User: The site on this BTB domain-containing protein from Serendipita combines a strand, whose backbone needs hydrogen-bond partners, with helices bearing aromatic and acidic side chains. How can a 76-residue minibinder satisfy both surfaces?

Target: MSVDEYTIIADQDRFVITKDQLLSDPGNYFATYFLGDFEEAKSGAKELILHKEPLIIRLIQAHLRGYDVIPIPDSIVPSYMTKDGATQNLLKDAQYFGLTMLEDKIIAHLESQEVDPLPKATRSYKLAVSWE

Starting binder: GEIEVRADPEELQRAYRRFVREQLPRIAAAQGFTFREYMTMVEIFAGQDPDDAEAEPVGERLKGKVRVTVEELPPQ

The two are predicted to dock like this:
Amino acid sequence: MSVDEYTIIADQDRFVITKDQLLSDPGNYFATYFLGDFEEAKSGAKELILHKEPLIIRLIQAHLRGYDVIPIPDSIVPSYMTKDGATQNLLKDAQYFGLTMLEDKIIAHLESQEVDPLPKATRSYKLAVSWE
Amino acid sequence: GEIEVRADPEELQRAYRRFVREQLPRIAAAQGFTFREYMTMVEIFAGQDPDDAEAEPVGERLKGKVRVTVEELPPQ
């Protein structure tokens, strides 16, 4: 039952995430590392050490477990960081870790606090990607 | 495998990110790249400006296994 568990280690803190939880935000860094086609997944790696603030990993874990982490509660923001700063830091890390669903939630939250966005650029592009 | 999208910059960036996260790992792993080398490619893709028609595709790193082109379209 628990053989599909994976651990992220940040500083001295351990964050356990199940396979189903890893897959809940598709295409993310952790799913690629643990479940993908690179050597770490093929060799059966179950742990990943990261040099990231443990708060960020805790919020990511909660997100992958299905909880709403936005807005970030004031009570968990470190004294050296503002709530807005913590939100911006989480956005940067959601982008880096490819947590697209979390990123979208953060962007939607930030946009709900703003005046209507400026008009979109009028340019358009053709992107073509092919691979074997 | 192929993707062709005609889009504004934001929709084009979303298509880029989807390819990079959903397809590129298998391609890179098959060519012997490590996870860290893949993440370097991800960071390069994230830094590309879809508004820059001179942006260089990542094809050199993938030895022709992936071809990426971006072309600015005339206004309609």

Model: The starting design pairs its first and third strands with the target's strand around Tyr125 to Trp131, while its helices meet the target's Tyr29, Phe38 and Tyr96. All structures and binding effects here are computed by a model, not measured. Each mutant is built on the current lead, the best design so far, and compared with it.

User: Would Y38W be a predicted step backward for this binder?

Model: Yes, modelled binding worsens. Tyr38, in the binder's second helix, rests against the target's Thr32 and Phe38. Tryptophan keeps only Phe38, and the binder's Arg21 trades hydrogen bonds with the backbone of target Gln95 and Tyr96 for one to Thr100. The larger ring may shift how the helices sit.

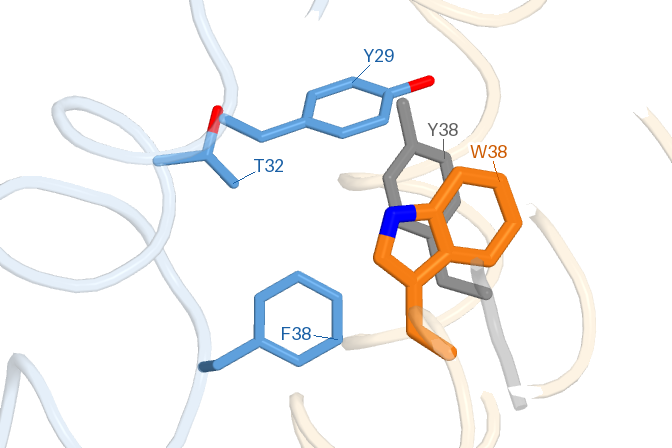
Y38W near target Tyr29, Thr32 and Phe38, with the old side chain gray, the new one orange and target residues blue. These views use one predicted model apiece and draw its polar contacts as dashes; a bond that most other predictions lack is treated as absent in the text.

User: What would you expect M39R to do to binding strength, if anything?

Model: Probably weaken it greatly. Met39, also in the second helix, lies against the target's Tyr29 and Tyr96. The mutant cannot be placed reliably on the target, so its contacts are unknown. Plausibly, a charged group is costly where a flexible, nonpolar chain fitted against the rings.

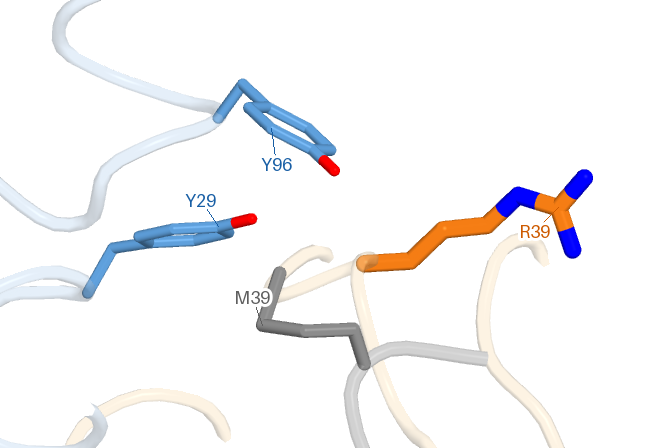
M39R laid onto the earlier design's pose, with target Tyr29 and Tyr96.

User: Does E4D weaken or strengthen the modelled association?

Model: It is predicted to weaken it. In the binder's first strand, aspartate retains both the contact and the salt bridge that Glu4 makes with target Lys126, so the local contacts do not explain the loss. Elsewhere, binder Arg6 leaves Lys126, and Arg21 again gives up its hydrogen bonds to the target's backbone.

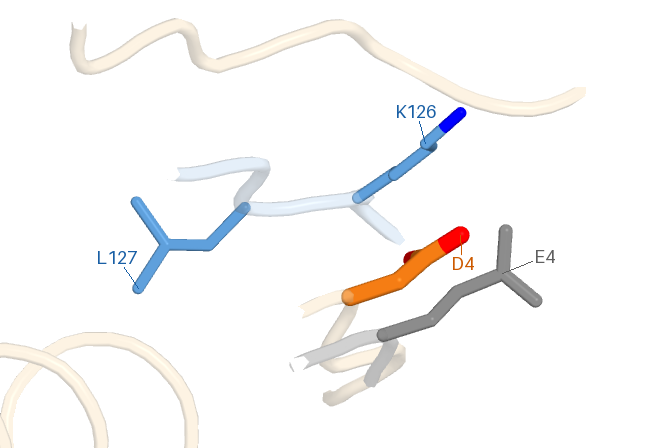
E4D beside target Lys126 and Leu127, with the old binder laid onto the new pose.

User: Is predicted binding diminished in the E22R mutant?

Model: No, it is enhanced in the model. Glu22, in the binder's first helix, has no lasting contact with the target, and arginine only grazes target Pro26 and Gly27. The larger change is distant: the binder's first strand slides by two residues, its Gly1 pairing with target Val129 instead of Trp131, and its Ile3 with Leu127 instead of Val129. This register may fit better, though how the replacement favors it is unclear. E22R is carried forward.

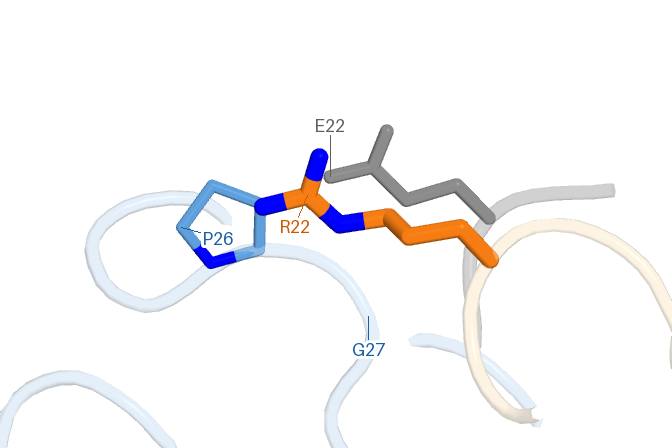
E22R beside target Pro26 and Gly27.

User: Assume P25L were introduced. Is binding predicted to drop?

Model: No, it is predicted to rise. Pro25, in the first helix, touches target Thr32 and Phe38, whereas leucine touches only Phe38. Meanwhile, binder Glu43 gains a hydrogen bond to target Tyr96, and binder Arg18 a salt bridge to target Glu103. Leucine suits an aromatic neighbor and restores the backbone NH that proline lacks, which may help the helix settle. The current lead becomes E22R+P25L.

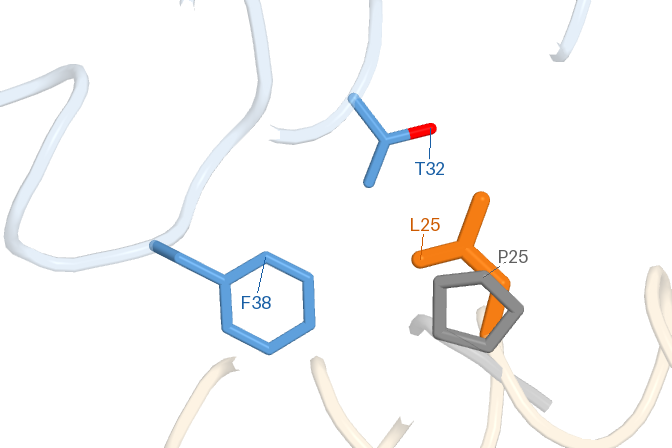
P25L beside target Thr32 and Phe38.

User: Would E4R set the binder back in the predictions?

Model: No, predicted binding more or less stands still. In the current lead, Glu4 touches target Lys126 without a salt bridge. Arginine keeps that contact, while binder Glu71 picks up a salt bridge to the lysine. A negative charge at position 4 appears unnecessary in this arrangement, and the current lead stays.

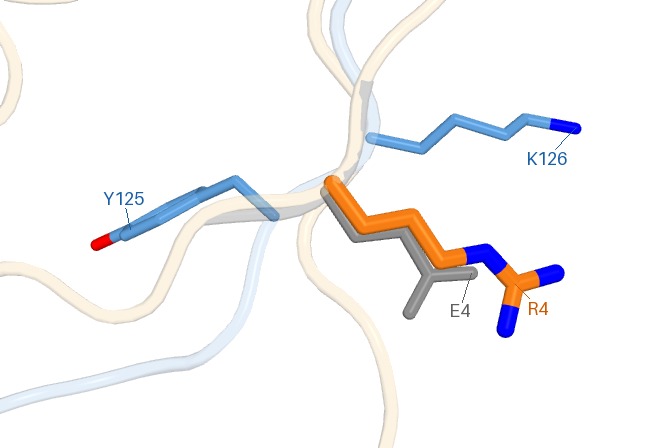
E4R beside target Tyr125 and Lys126.

User: What effect, if any, would you expect from R67V?

Model: Probably none on binding. Arg67, in the binder's third strand, pairs backbone to backbone with target Ser130. Valine preserves this and adds contact with target Glu132. The backbone seems to be what matters here, and the replacement is not kept.

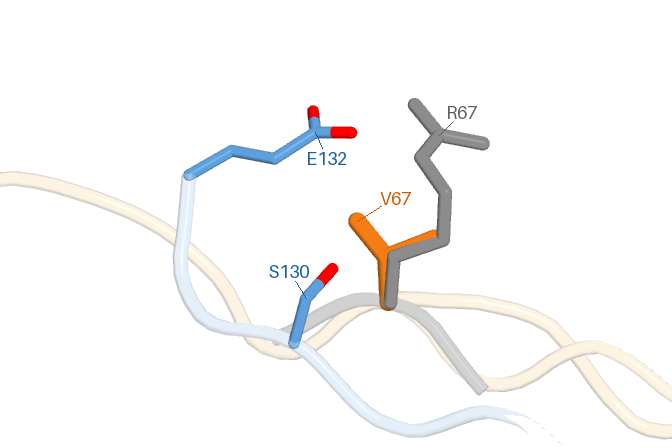
R67V beside target Ser130 and Glu132.

User: Does R17S loosen or tighten the predicted association?

Model: It does neither in the model. From the first helix, Arg17 touches target Gln95 and forms a salt bridge with Glu103. The short serine holds on to neither. That bridge may be worth little because water competes for both charges. The current lead is unchanged.

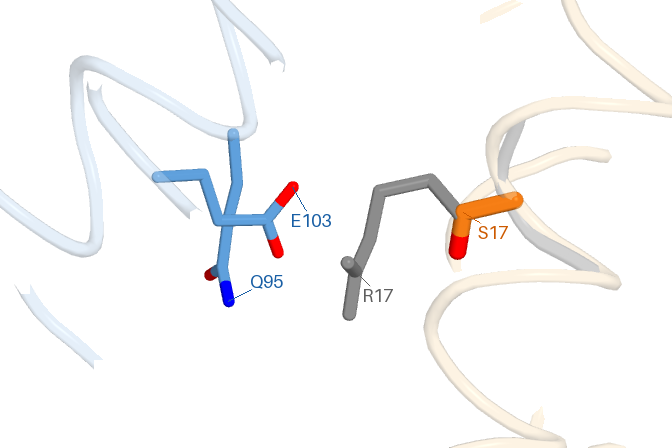
R17S with target Gln95 and Glu103.

User: Is computed binding diminished with T34I?

Model: No, it is predicted to stay about the same. Thr34, in a binder loop, only brushes target Phe38, and so does isoleucine. Added hydrophobicity presumably buys little this far out on the rim, and threonine stays.

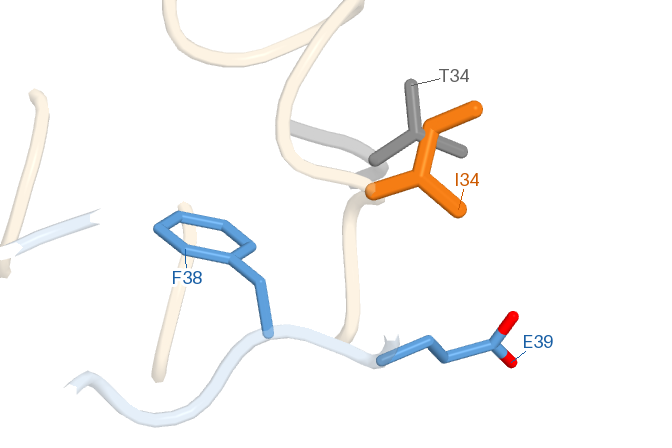
T34I near target Phe38 and Glu39.

User: Suppose R18P were introduced. Is binding predicted to fall?

Model: No, it is predicted to stay level. Arg18, in the first helix, lies against target Thr100 and forms salt bridges with Glu103 and Asp104. Proline loses the bridges and just skims Thr100, so these charge pairs also look dispensable. Proline can disrupt a helix, though no net cost shows here. It is not carried forward.

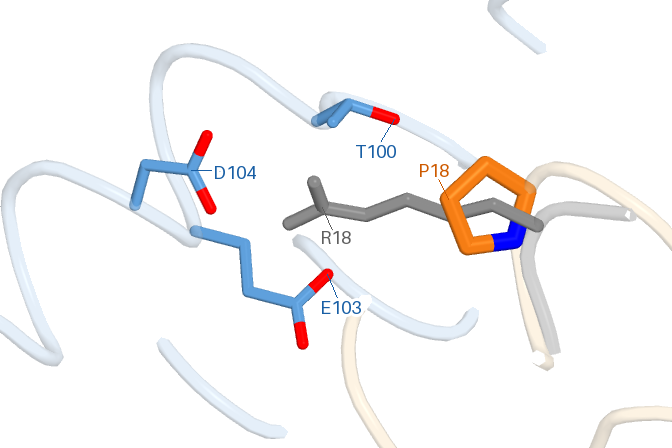
R18P with target Thr100, Glu103 and Asp104.

User: Would R6E be a step backward in the model?

Model: No, more like standing still for predicted binding. Arg6, in the first strand, hydrogen-bonds to target Thr122 and Ser124. Glutamate makes only glancing contact with these and Arg123, suggesting that the bonds add little overall. The current lead keeps Arg6.

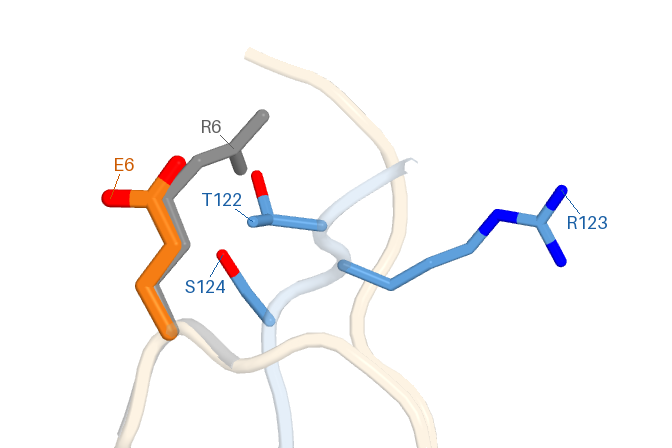
R6E beside target Thr122, Arg123 and Ser124.

User: What would you expect A28R to do to binding?

Model: Probably weaken it. Ala28, in the first helix, sits against target Phe38. Arginine retains that contact and reaches target Asp37, but forms no salt bridge with it. A long, charged chain may fit poorly where a methyl group meets the ring, so alanine stays.

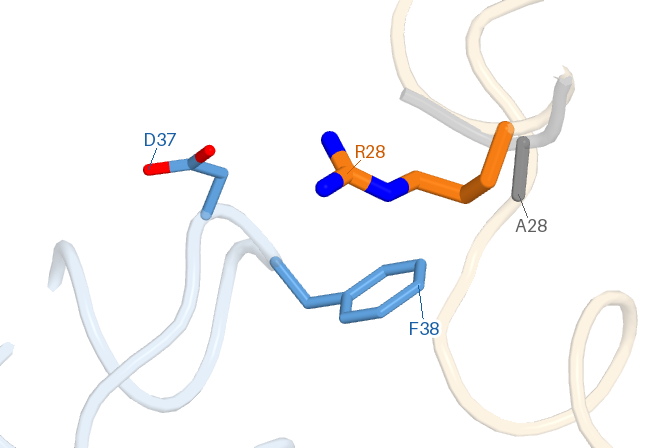
A28R beside target Asp37 and Phe38.

User: Does L62V weaken or strengthen the computed association?

Model: It is predicted to strengthen it. Leucine and valine both touch target Trp131 from this binder loop. With valine, the binder's Pro57 also meets that ring, and its Gln31 gains a hydrogen bond to the same residue. The smaller side chain may let these neighbors close around the tryptophan. The current lead becomes E22R+P25L+L62V.

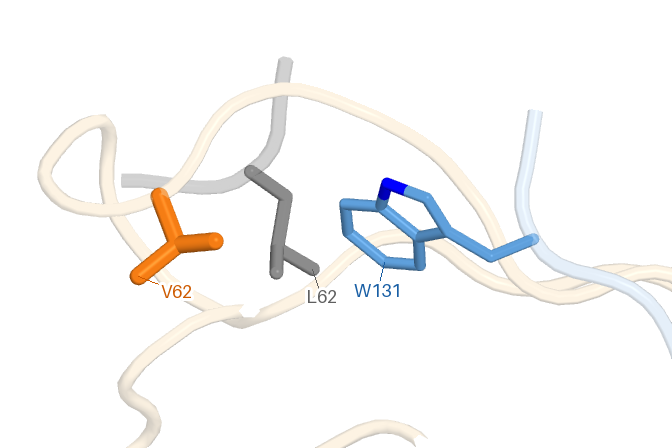
L62V beside target Trp131.

User: Is modelled binding diminished in the R18Y mutant?

Model: No, the prediction is essentially level. Tyrosine keeps Arg18's contact with target Thr100 but gives up the salt bridges to Glu103 and Asp104. As with proline, losing the charge costs nothing evident, and the current lead stays.

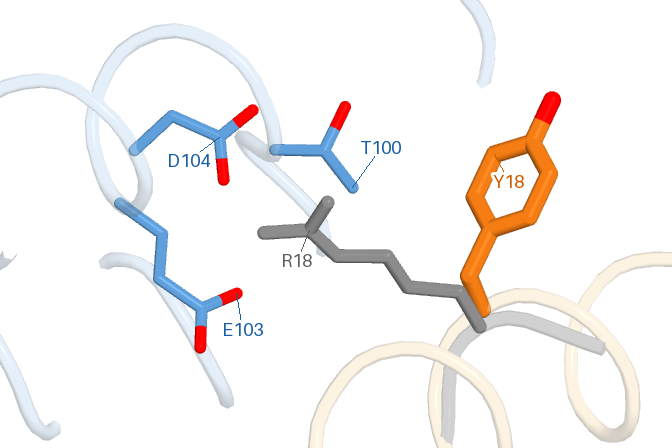
R18Y with target Thr100, Glu103 and Asp104.

User: Assume V68A were made. Is binding predicted to drop?

Model: Yes, it is predicted to drop. Val68, in the third strand, sits against target Val129, while alanine hardly reaches Ala128 or Val129. Binder Pro57 also loses target Trp131. Valine's branched side chain probably fills space between the paired strands and favors strand geometry, so it stays.

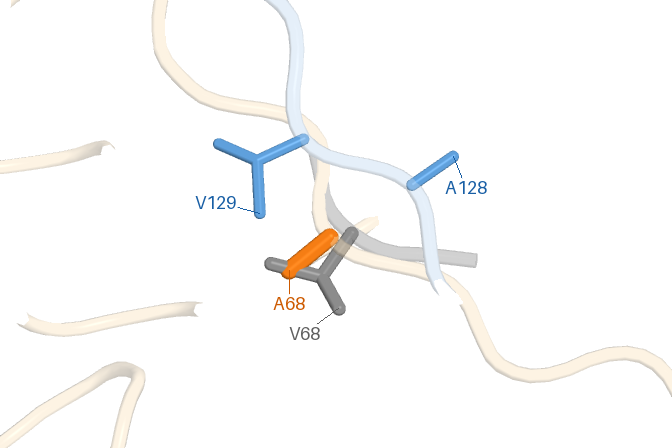
V68A beside target Ala128 and Val129.

User: Would L12V be a predicted setback?

Model: Yes, modelled binding worsens sharply. Leu12, in the first helix, contacts target Tyr125, as does valine. However, binder Val5 moves from target Tyr125 to Leu127, and binder Arg6 loses its hydrogen bond to target Ser124. Valine is shorter and less suited to a helix, so it may disturb the packing around Tyr125, though the contacts do not fully explain so large a loss. Leucine stays.

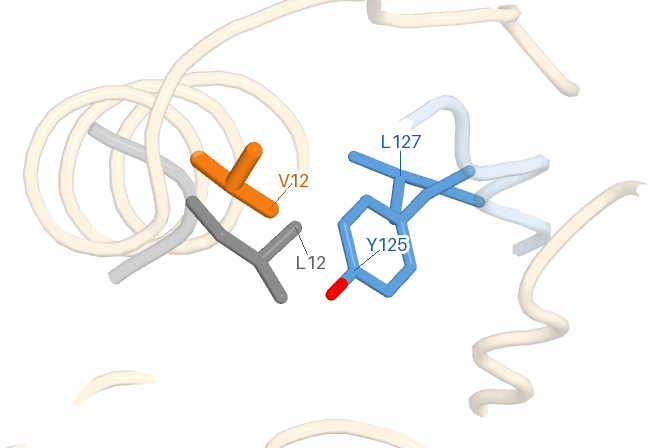
L12V with target Tyr125 and Leu127.

User: And what would you expect of M39L?

Model: Probably weaker binding. Met39 spans target Tyr29 and Tyr96, but leucine reaches only Tyr29. Binder Glu43 also loses its contact and hydrogen bond with Tyr96, and binder Gln31 its bond to target Trp131. With arginine also faring poorly, this spot seems to need a chain that is both nonpolar and long enough to reach both rings. Methionine stays.

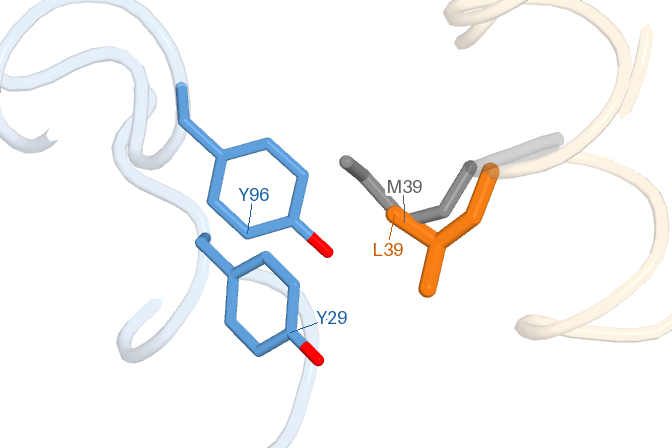
M39L beside target Tyr29 and Tyr96.

User: Which design comes out best overall?

Model: E22R+P25L+L62V, which has a confidently modelled interface and is predicted to bind far better than the starting design.

Its sequence: GEIEVRADPEELQRAYRRFVRRQLLRIAAAQGFTFREYMTMVEIFAGQDPDDAEAEPVGERVKGKVRVTVEELPPQ

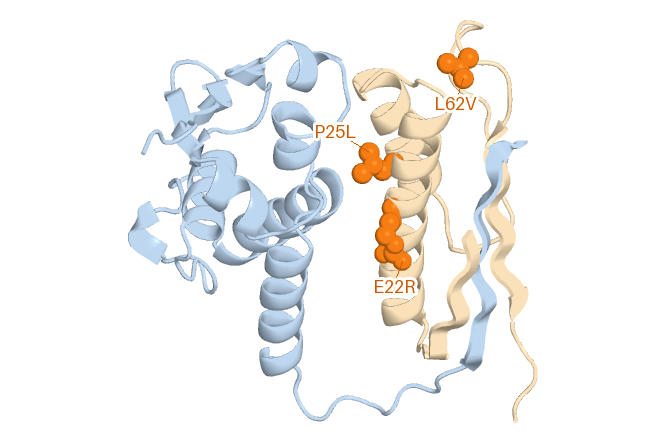
The whole final complex, with the target pale blue, the binder pale orange and side chains that differ from the start as orange spheres.

User: What does this target want from a binder?

Model: The predictions favor backbone pairing along the target's Arg123 to Glu132, using the binder's first and third strands, supported by well-fitted nonpolar side chains. On the binder, that means leucine at 12 against target Tyr125, valine at 68 against Val129, and the compact valine at 62 beside Trp131.

Against the target's helices, they favor binder Met39 spanning Tyr29 and Tyr96, with binder Leu25, Ala28 and Tyr38 around target Phe38. Arginine is preferred to glutamate at binder position 22, although it makes little direct contact.

They disfavor arginine at binder position 28 or 39, tryptophan at 38, and shorter side chains at 12, 39 or 68. Aspartate at 4 also fares worse in the starting design. Binder positions 6, 17, 18, 34 and 67 each tolerate the replacements tried, so fit against the target's aromatic and nonpolar residues appears to matter more than the salt bridges to its Glu103 and Asp104.